A surface that mixes greasy and polar side chains poses a double problem: a binder must bury the hydrocarbon while replacing the hydrogen bonds that polar groups lose with their water. The site here, on an ArsR/SmtB family metalloregulator from an unclassified Spirosoma, was such a surface, with helical leucines and an isoleucine among glutamines and charged residues. The binder was a 126-residue nanobody, numbered sequentially rather than by an antibody scheme.

Target: MPNLSIDRAADVLKAVAHPSRIRIVLALTQQASINVSSLQQQLQLEQSLLSQHLTKLKDKKILISQRQGSEIYYSLADPTVVDVLQLMLILTESKRKHRV

Starting nanobody: QVQLVESGGGLVQAGGSLRLSCAASGRISSRDSWGWFRQAQGKEREFVATILNGGGSTYYTNSVKGRFTISRDDATNTVYLQMNSLKPEDTAIYYCAALVIGTSDDSGPDVVQFYWGQGTQVTVSS

Backbone model:
């Protein structure tokens, strides 16, 4: 199907276009699999808000979840999104210093 | 806390080469990313190169592709910029930066911290 990669790119960009969702994805670069209570503690987010963000990222196949015992763990389904986010952070930082 | 110290700058003739080094003190791991930036007099600081976590992908600004190579040595907490075929327009102060992810002790809500070196001068004469 033509243009599926463009539609997928748009879906990924929309799904990560939120500071909290960026932070979730970046936390998963430091820890390959994280349960909800650990993410909540690291990111200082209210549990219901964190759950909404995790659901949005999972629905767009940016995250996957797996039950391990009584806990649900999240991990990155597509680690290449991390490269995009890291590059954007690096580029944004260079432009921020221009204003000083 | 991380401190970055650049070295290897200097004066070189056009067509020559320099290798910049940036050594980190403090917490930097193989999962963190490095970058090089430069600022010519009277211009804004611009991105030069980055090497992302895991010994992974490298990215360069278009004007240096094929001439500059970024590399990292995680055992010594050092990033390098090999600069070949230097041109007068490469004259600038070169800054090392590190993107450190995952610190929960940040005073803000960010899990991301940038650290910057003080810069090293590269001057390319024609």
């Amino acid at each position: 199907m033509p243009n599926l990669s463009i539609d997928r790119a748009a879906d990924v960009l929309k799904a990560v276009a939120h500071p909290s969702r960026i932070r979730i994805v970046l936390a998963l670069t430091q820890q390959a699999s994280i349960n909800v209570s650990s993410l909540q503690q690291q990111l200082q987010l209210e549990q219901s808000l964190l759950s909404q963000h995790l659901t949005k990222l999972k629905d767009k196949k940016i995250l996957i979840s797996q039950r391990q015992g009584s806990e649900i763990y999240y991990s990155l389904a597509d680690p290449t999104v991390v490269d995009v986010l890291q590059l954007m952070l690096i580029l944004t930082e260079s432009k921020r210093k221009h204003r000083v | 806390q991380v401190q970055l110290v650049e070295s290897g700058g200097g004066l070189v003739q056009a067509g020559g080469s320099l290798r910049l080094s940036c050594a980190a003190s403090g917490r930097i791991s193989s999962r963190d990313s490095w970058g090089w930036f430069r600022q010519a007099q009277g211009k804004e600081r611009e991105f030069v190169a980055t090497i992302l976590n895991g010994g992974g992908s490298t990215y360069y600004t278009n004007s240096v592709k094929g001439r500059f190579t970024i590399s990292r040595d995680d055992a010594t907490n050092t990033v390098y910029l090999q600069m070949n075929s230097l041109k007068p327009e490469d004259t600038a102060i070169y800054y090392c930066a590190a993107l450190v992810i995952g610190t929960s002790d940040d005073s803000g809500p960010d899990v991301v911290q940038f650290y910057w070196g003080q810069g090293t001068q590269v001057t390319v004469s024609s």

All structures and outcomes were computed, so each verdict came from a modelled interface, not an experiment. Each round altered the baseline, the best design so far. Substituted residues belong to the binder, and their contact partners to the target.

## Round 1: position 101

The substitution p.Ile101Ser shortened a CDR3 residue that lay against the target's Leu26, Gln30 and Gln86. Predicted binding was essentially unchanged, and the baseline stayed. Serine made a backbone hydrogen bond to Gln30, perhaps offsetting the lost packing.

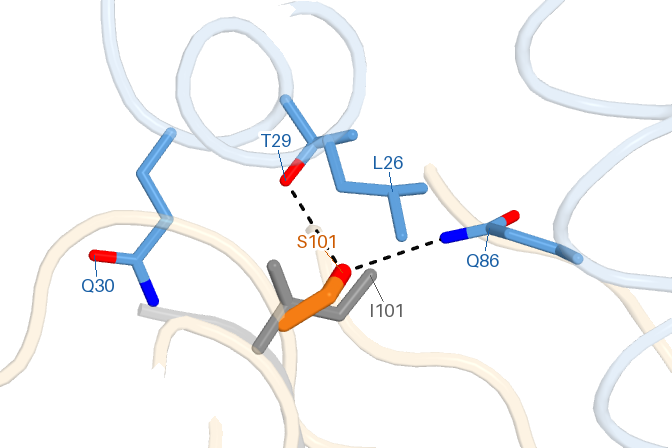
Close-up of p.Ile101Ser with target Leu26, Gln30 and Gln86, the old side chain gray, the new one orange and the target's residues blue. Throughout, dashed lines are the polar contacts of just the one model drawn; the discussion ignores those that don't recur across predictions.

## Round 2: positions 101 and 111

In p.Ile101Thr + p.Val111Glu, the same isoleucine changed along with a CDR3 valine resting on target Arg23. The pair weakened predicted binding. No reliable pose emerged, so neither substitution could be blamed individually.

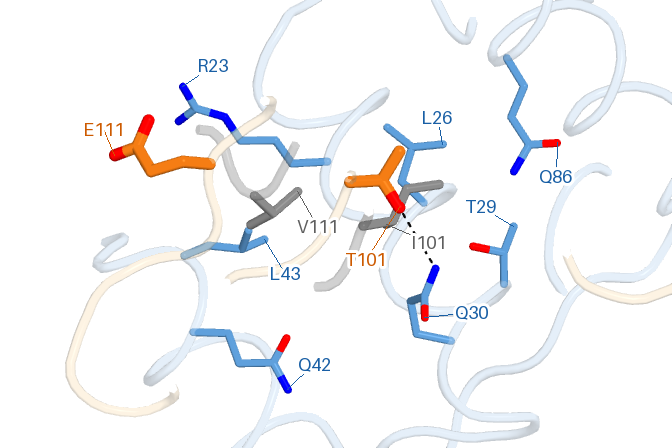
The substitutions p.Ile101Thr + p.Val111Glu with target Arg23, Leu26, Gln30 and Gln86.

## Round 3: positions 99 and 102

CDR3 received two arginines through p.Leu99Arg + p.Gly102Arg. Leu99 had contacted target Gln86, while Gly102 grazed Gln30. Predicted binding was weaker, with no dependable placement. Two long, charged side chains may have been hard to accommodate.

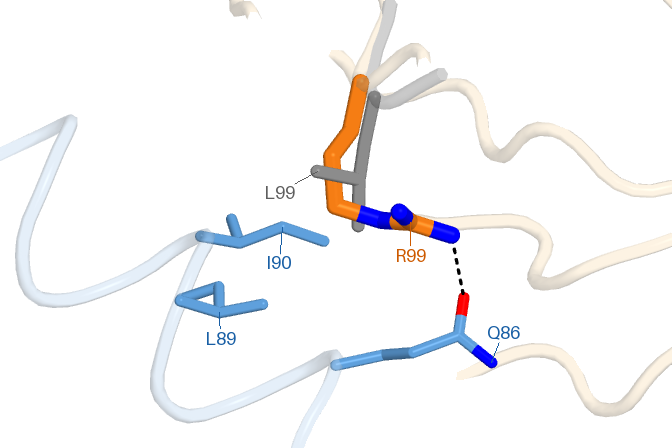
Close-up of p.Leu99Arg with target Gln86, Leu89 and Ile90.

## Round 4: positions 31 and 52

With p.Arg31Ser + p.Leu52Ala, a CDR1 residue touching target Gln30 and a CDR2 residue touching Asp83 both shrank. The result was weaker predicted binding. The pose was uncertain, plausibly because two supports went at once.

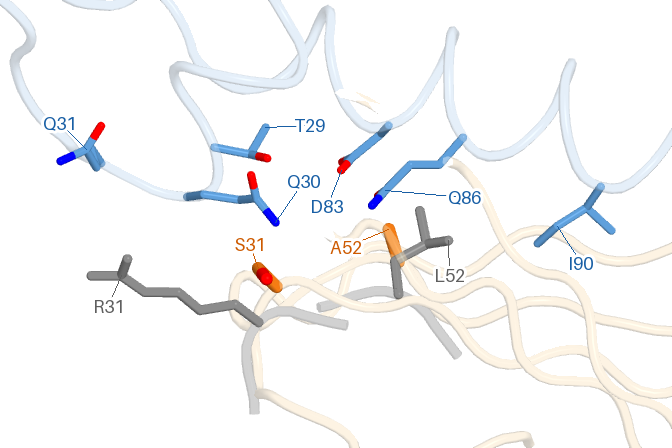
The substitutions p.Arg31Ser + p.Leu52Ala with target Gln30, Asp83 and Gln86.

## Round 5: position 57

The substitution p.Ser57Ala removed a CDR2 hydroxyl from a residue that only brushed target Asp83. Predicted binding grew stronger, and this became the baseline.

Ala57 itself made no lasting contact. Instead, the binder's Ile101 gained a backbone hydrogen bond to Gln30, its Pro109 reached Leu43 and its Val111 reached Leu26, while its Val112 left Leu89. The benefit seemed indirect, perhaps a resettling of CDR3.

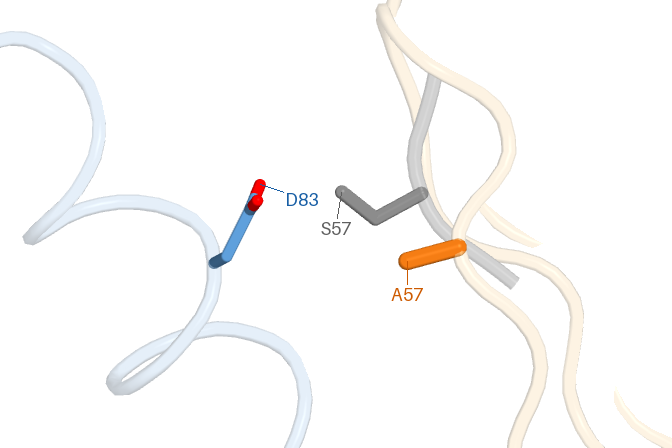
Close-up of p.Ser57Ala with target Asp83.

## Round 6: position 113

In CDR3, p.Gln113Asn shortened an amide that had no consistent target partner. Predicted binding held level, and the baseline was kept. Asparagine also found no partner, suggesting little interface role here.

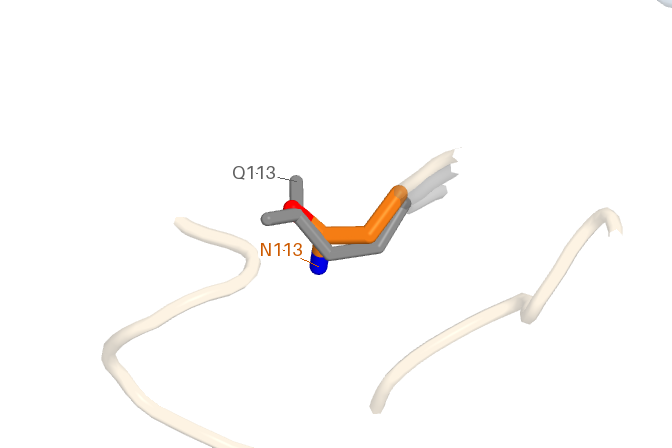
Close-up of p.Gln113Asn, with no target residue near enough to draw.

## Round 7: positions 52 and 110

The pair p.Leu52Asn + p.Asp110Tyr replaced the leucine beside target Asp83 and a CDR3 aspartate salt-bridged to Arg23. Predicted binding became far weaker. No trustworthy pose remained; lost packing, the lost charge pair or tyrosine's bulk could each have contributed.

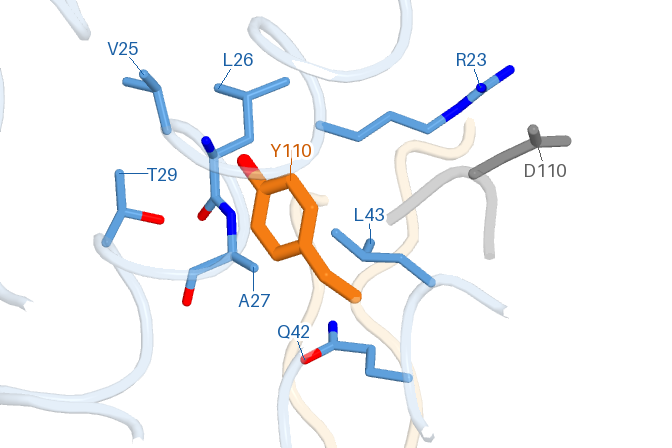
The p.Asp110Tyr variant laid onto the earlier pose, with target Arg23, Leu26 and Leu43.

## Round 8: position 53

Before p.Asn53His, this CDR2 residue hydrogen-bonded to target Gln86. Histidine gave weaker predicted binding. Its ring touched the target's Thr29, Val82 and Gln86 without that bond, and may have been too bulky for the spot.

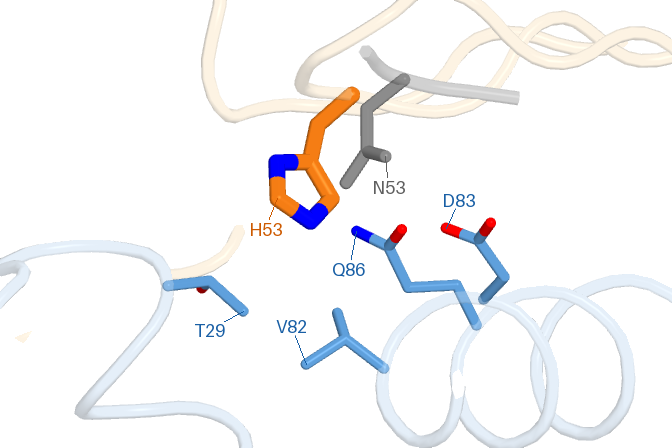
Close-up of p.Asn53His with target Thr29, Val82 and Gln86.

## Round 9: position 52

The substitution p.Leu52Tyr put a ring where leucine met target Asp83. Predicted binding weakened. Tyrosine reached Asp83, Gln86 and Leu87, while the binder's Asn53 now bonded to Gln86 through its backbone instead. The wider contact may have come at the price of displacing the loop.

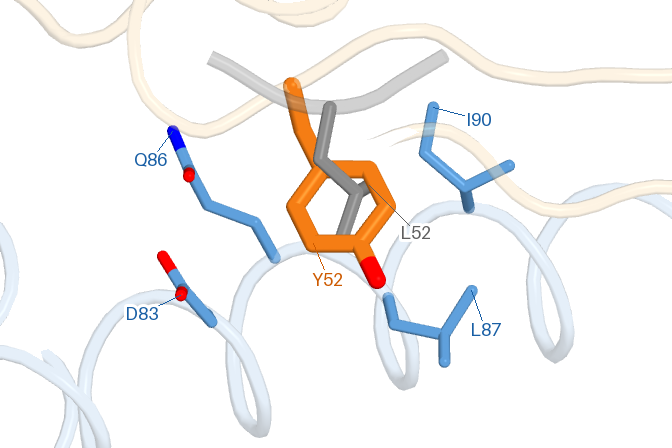
Close-up of p.Leu52Tyr with target Asp83, Gln86 and Leu87.

## Round 10: position 104

A negative charge entered CDR3 with p.Ser104Asp, where serine had leaned on target Gln42. The variant's predicted binding was weaker. Aspartate held no stable contact, possibly because its carboxylate preferred water.

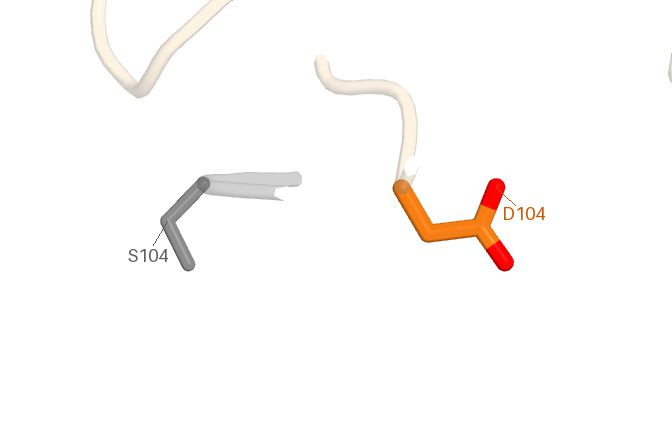
Close-up of p.Ser104Asp, the old binder laid onto the new pose, with no target residue near enough to draw.

## Round 11: position 114

The substitution p.Phe114Ile replaced a CDR3 ring lying across the target's Leu89, Ile90 and Glu93. Far weaker predicted binding followed, without a credible pose. Greasiness alone apparently could not replace a broad, flat face.

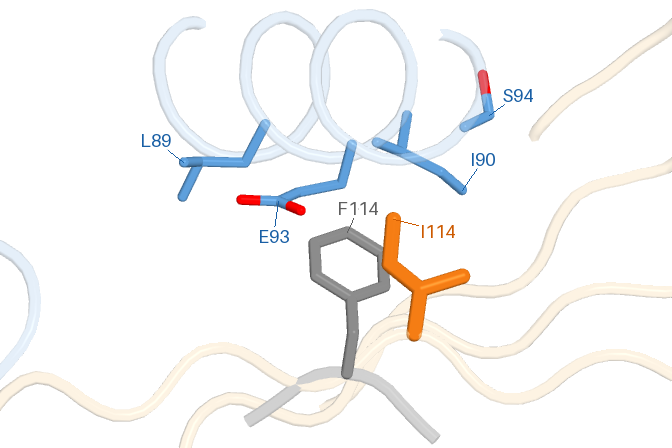
Close-up of p.Phe114Ile with target Leu89, Ile90 and Glu93.

## Round 12: position 114

With p.Phe114Arg, that ring over Leu89, Ile90 and Glu93 gave way to a cation. Predicted binding came out weaker. Arginine hydrogen-bonded to the Leu89 backbone but lost the ring's packing, and the binder's Pro109 and Trp116 lost contact with Leu43 and Glu93, respectively. One polar bond seemed poor compensation.

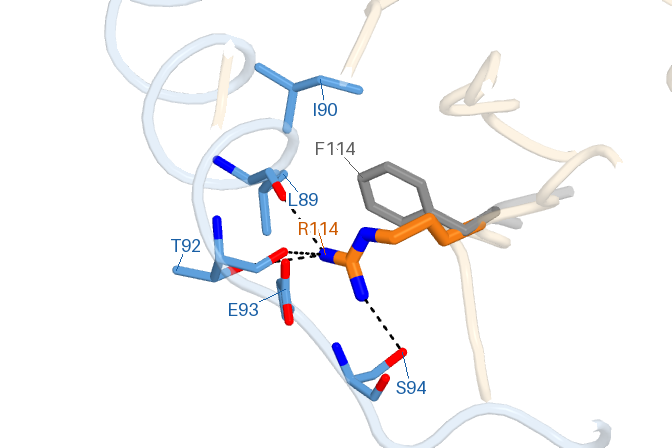
Close-up of p.Phe114Arg with target Leu89, Ile90 and Glu93.

## Round 13: position 33

In CDR1, p.Ser33His enlarged a residue hydrogen-bonded to target Gln86. This left predicted binding far weaker and the pose unresolved. A ring probably could not fit where the small hydroxyl had served.

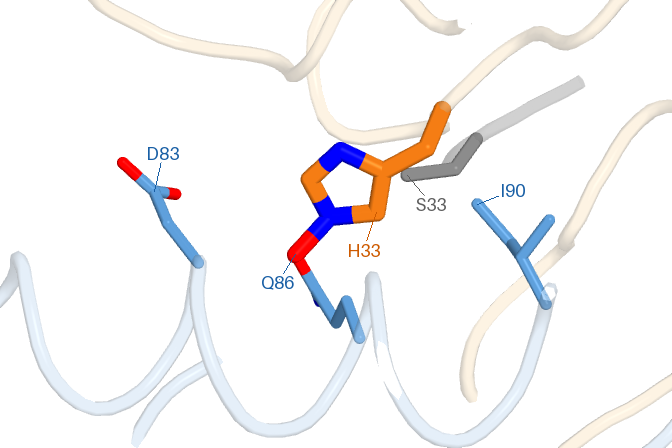
Close-up of p.Ser33His with target Asp83, Gln86 and Ile90.

## Round 14: position 101

Here p.Ile101Thr came alone. Isoleucine had touched the target's Leu26, Gln30 and Gln86, with a backbone bond to Gln30. Predicted binding was stronger, and the substitution joined the baseline.

Threonine kept the Leu26 contact and the backbone bond, touched target Thr29, and hydrogen-bonded to both Thr29 and Gln86. In CDR1, the binder's Ser29 and Asp32 gained bonds to Gln30, and its Arg31 backbone bonded to Gln86, although its Asp110 lost the Arg23 salt bridge.

Threonine offers serine's hydroxyl plus a methyl group, which likely suited this mixed patch. That cast suspicion on p.Val111Glu in round 2, though the baseline had since changed.

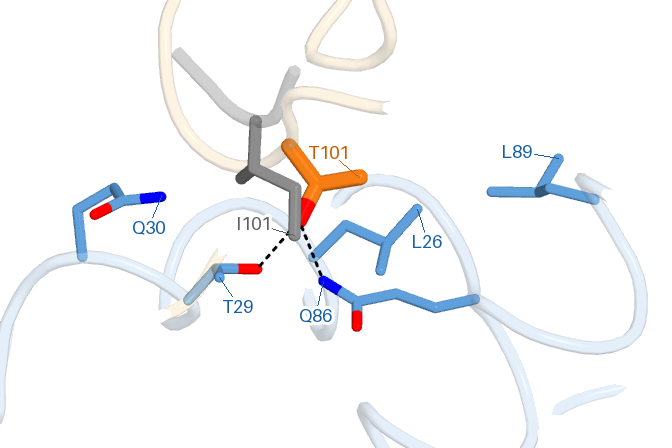
Close-up of p.Ile101Thr with target Leu26, Thr29, Gln30 and Gln86.

## Round 15: position 31

The single substitution p.Arg31Ser trimmed a residue that lay along the target's Thr29 and Gln30 and bonded to Gln86 through its backbone. It weakened predicted binding. Serine only skimmed all three, and the binder's Asn53 lost a bond to Asp83. New bonds from its Thr101 and Thr103 apparently could not replace arginine's long contact surface.

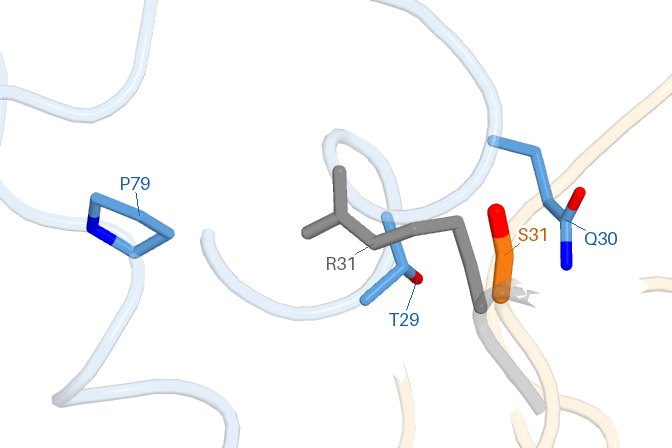
Close-up of p.Arg31Ser with target Thr29, Gln30 and Pro79.

## Round 16: position 103

In CDR3, p.Thr103Leu lengthened a residue that scarcely reached the target's Gln30 and Gln42. Stronger predicted binding made this the new baseline. Leucine settled against Ala27 and Gln42, probably covering surface that threonine was too short to bury.

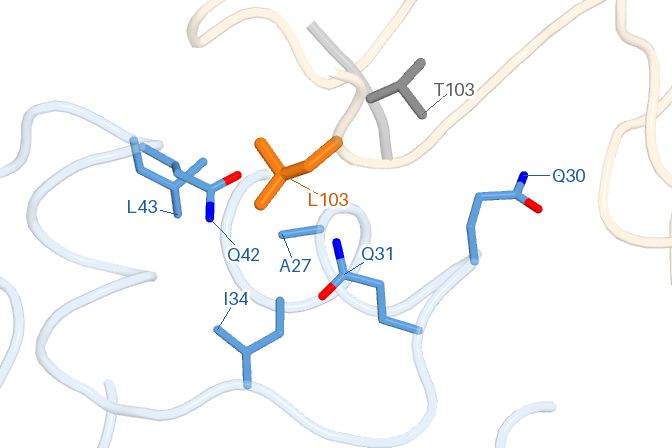
Close-up of p.Thr103Leu with target Ala27, Gln30 and Gln42.

## Round 17: position 102

The substitution p.Gly102Ser added a side chain where glycine made a backbone-to-backbone hydrogen bond with target Leu26. Predicted binding was far weaker.

Serine lost steady contact, the binder's Arg31 and Asn53 lost their bonds to Gln86, and its Leu52 left Leu87. New polar links to Gln30, Arg23 and Glu93 did not compensate. The loop may have needed glycine's compactness or unusual backbone freedom.

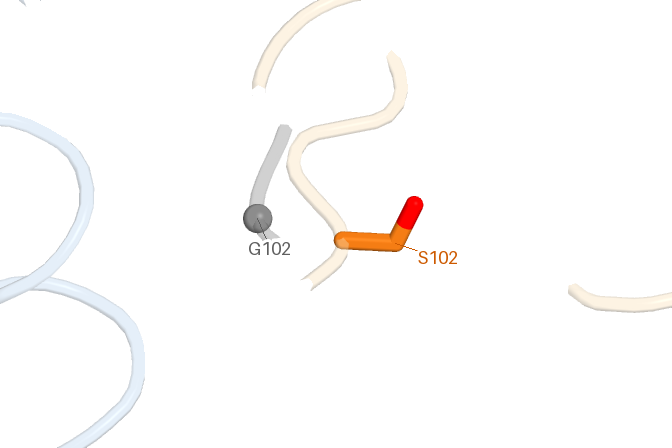
Close-up of p.Gly102Ser, the old binder laid onto the new pose, with no target residue near enough to draw.

## Round 18: positions 32 and 114

In p.Asp32Gly + p.Phe114Tyr, an aspartate bonded to target Gln30 was removed, and the ring on Leu89, Ile90 and Glu93 gained a hydroxyl. Together they gave weaker predicted binding.

Gly32 had no steady partner, while Tyr114 bonded to the Leu89 backbone but left Ile90. The binder's Arg31 and Asn53 also lost bonds to Gln86 and Asp83, respectively. Either substitution could have been responsible.

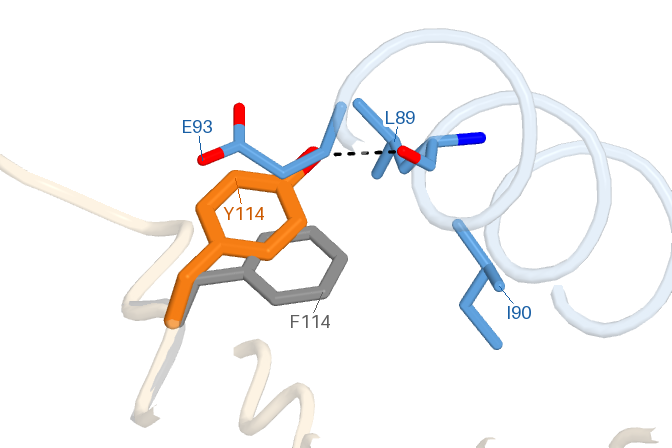
Close-up of p.Phe114Tyr with target Leu89, Ile90 and Glu93.

## Round 19: positions 29 and 53

The pair p.Ser29Thr + p.Asn53Gly changed the binder's Ser29, hydrogen-bonded to target Gln30, and its Asn53, bonded to Asp83 and Gln86. Predicted binding strengthened, and both were carried forward.

The binder's new Thr29 kept its bond and added packing against Gln30, while Gly53 hardly met its former partners. The extra methyl or a roomier CDR2 might explain the gain, but neither was tested alone.

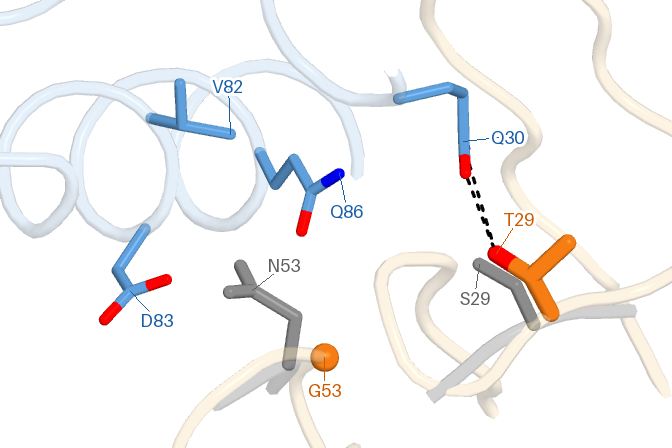
The substitutions p.Ser29Thr + p.Asn53Gly with target Gln30, Asp83 and Gln86.

## What the predictions favored

The best design carried p.Ser29Thr + p.Asn53Gly + p.Ser57Ala + p.Ile101Thr + p.Thr103Leu. Its modelled interface was confident, and its predicted binding far stronger than at the start.

Final nanobody: QVQLVESGGGLVQAGGSLRLSCAASGRITSRDSWGWFRQAQGKEREFVATILGGGGATYYTNSVKGRFTISRDDATNTVYLQMNSLKPEDTAIYYCAALVTGLSDDSGPDVVQFYWGQGTQVTVSS

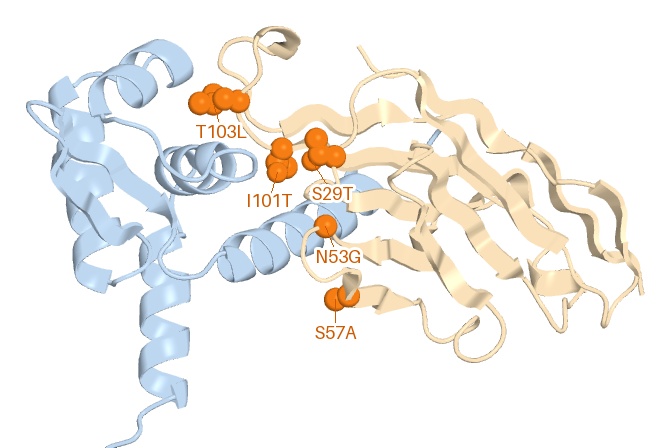
The final complex, target pale blue and binder pale orange, with side chains that differ from the start as orange spheres.

The predictions favored nonpolar cover for the target's Leu87, Leu89, Ile90 and Leu91, supplied by the binder's Phe47, Leu52, Tyr59, Leu99 and Phe114. Phenylalanine at 114 outperformed both isoleucine and arginine. Around target Leu26 and Ala27, they favored the binder's aliphatic Leu103 and Val111, with Gly102 making the backbone bond.

The target's Thr29, Gln30 and Gln86 suited compact hydrogen-bonding partners, notably the binder's Ser33 and Thr101, backed by its long Arg31. The changes to avoid were rings at binder positions 33, 52 and 53, a side chain at 102, serine at 31 and aspartate at 104. Extra contacts did not ensure stronger predicted binding when the new side chain seemed a poor fit for its space.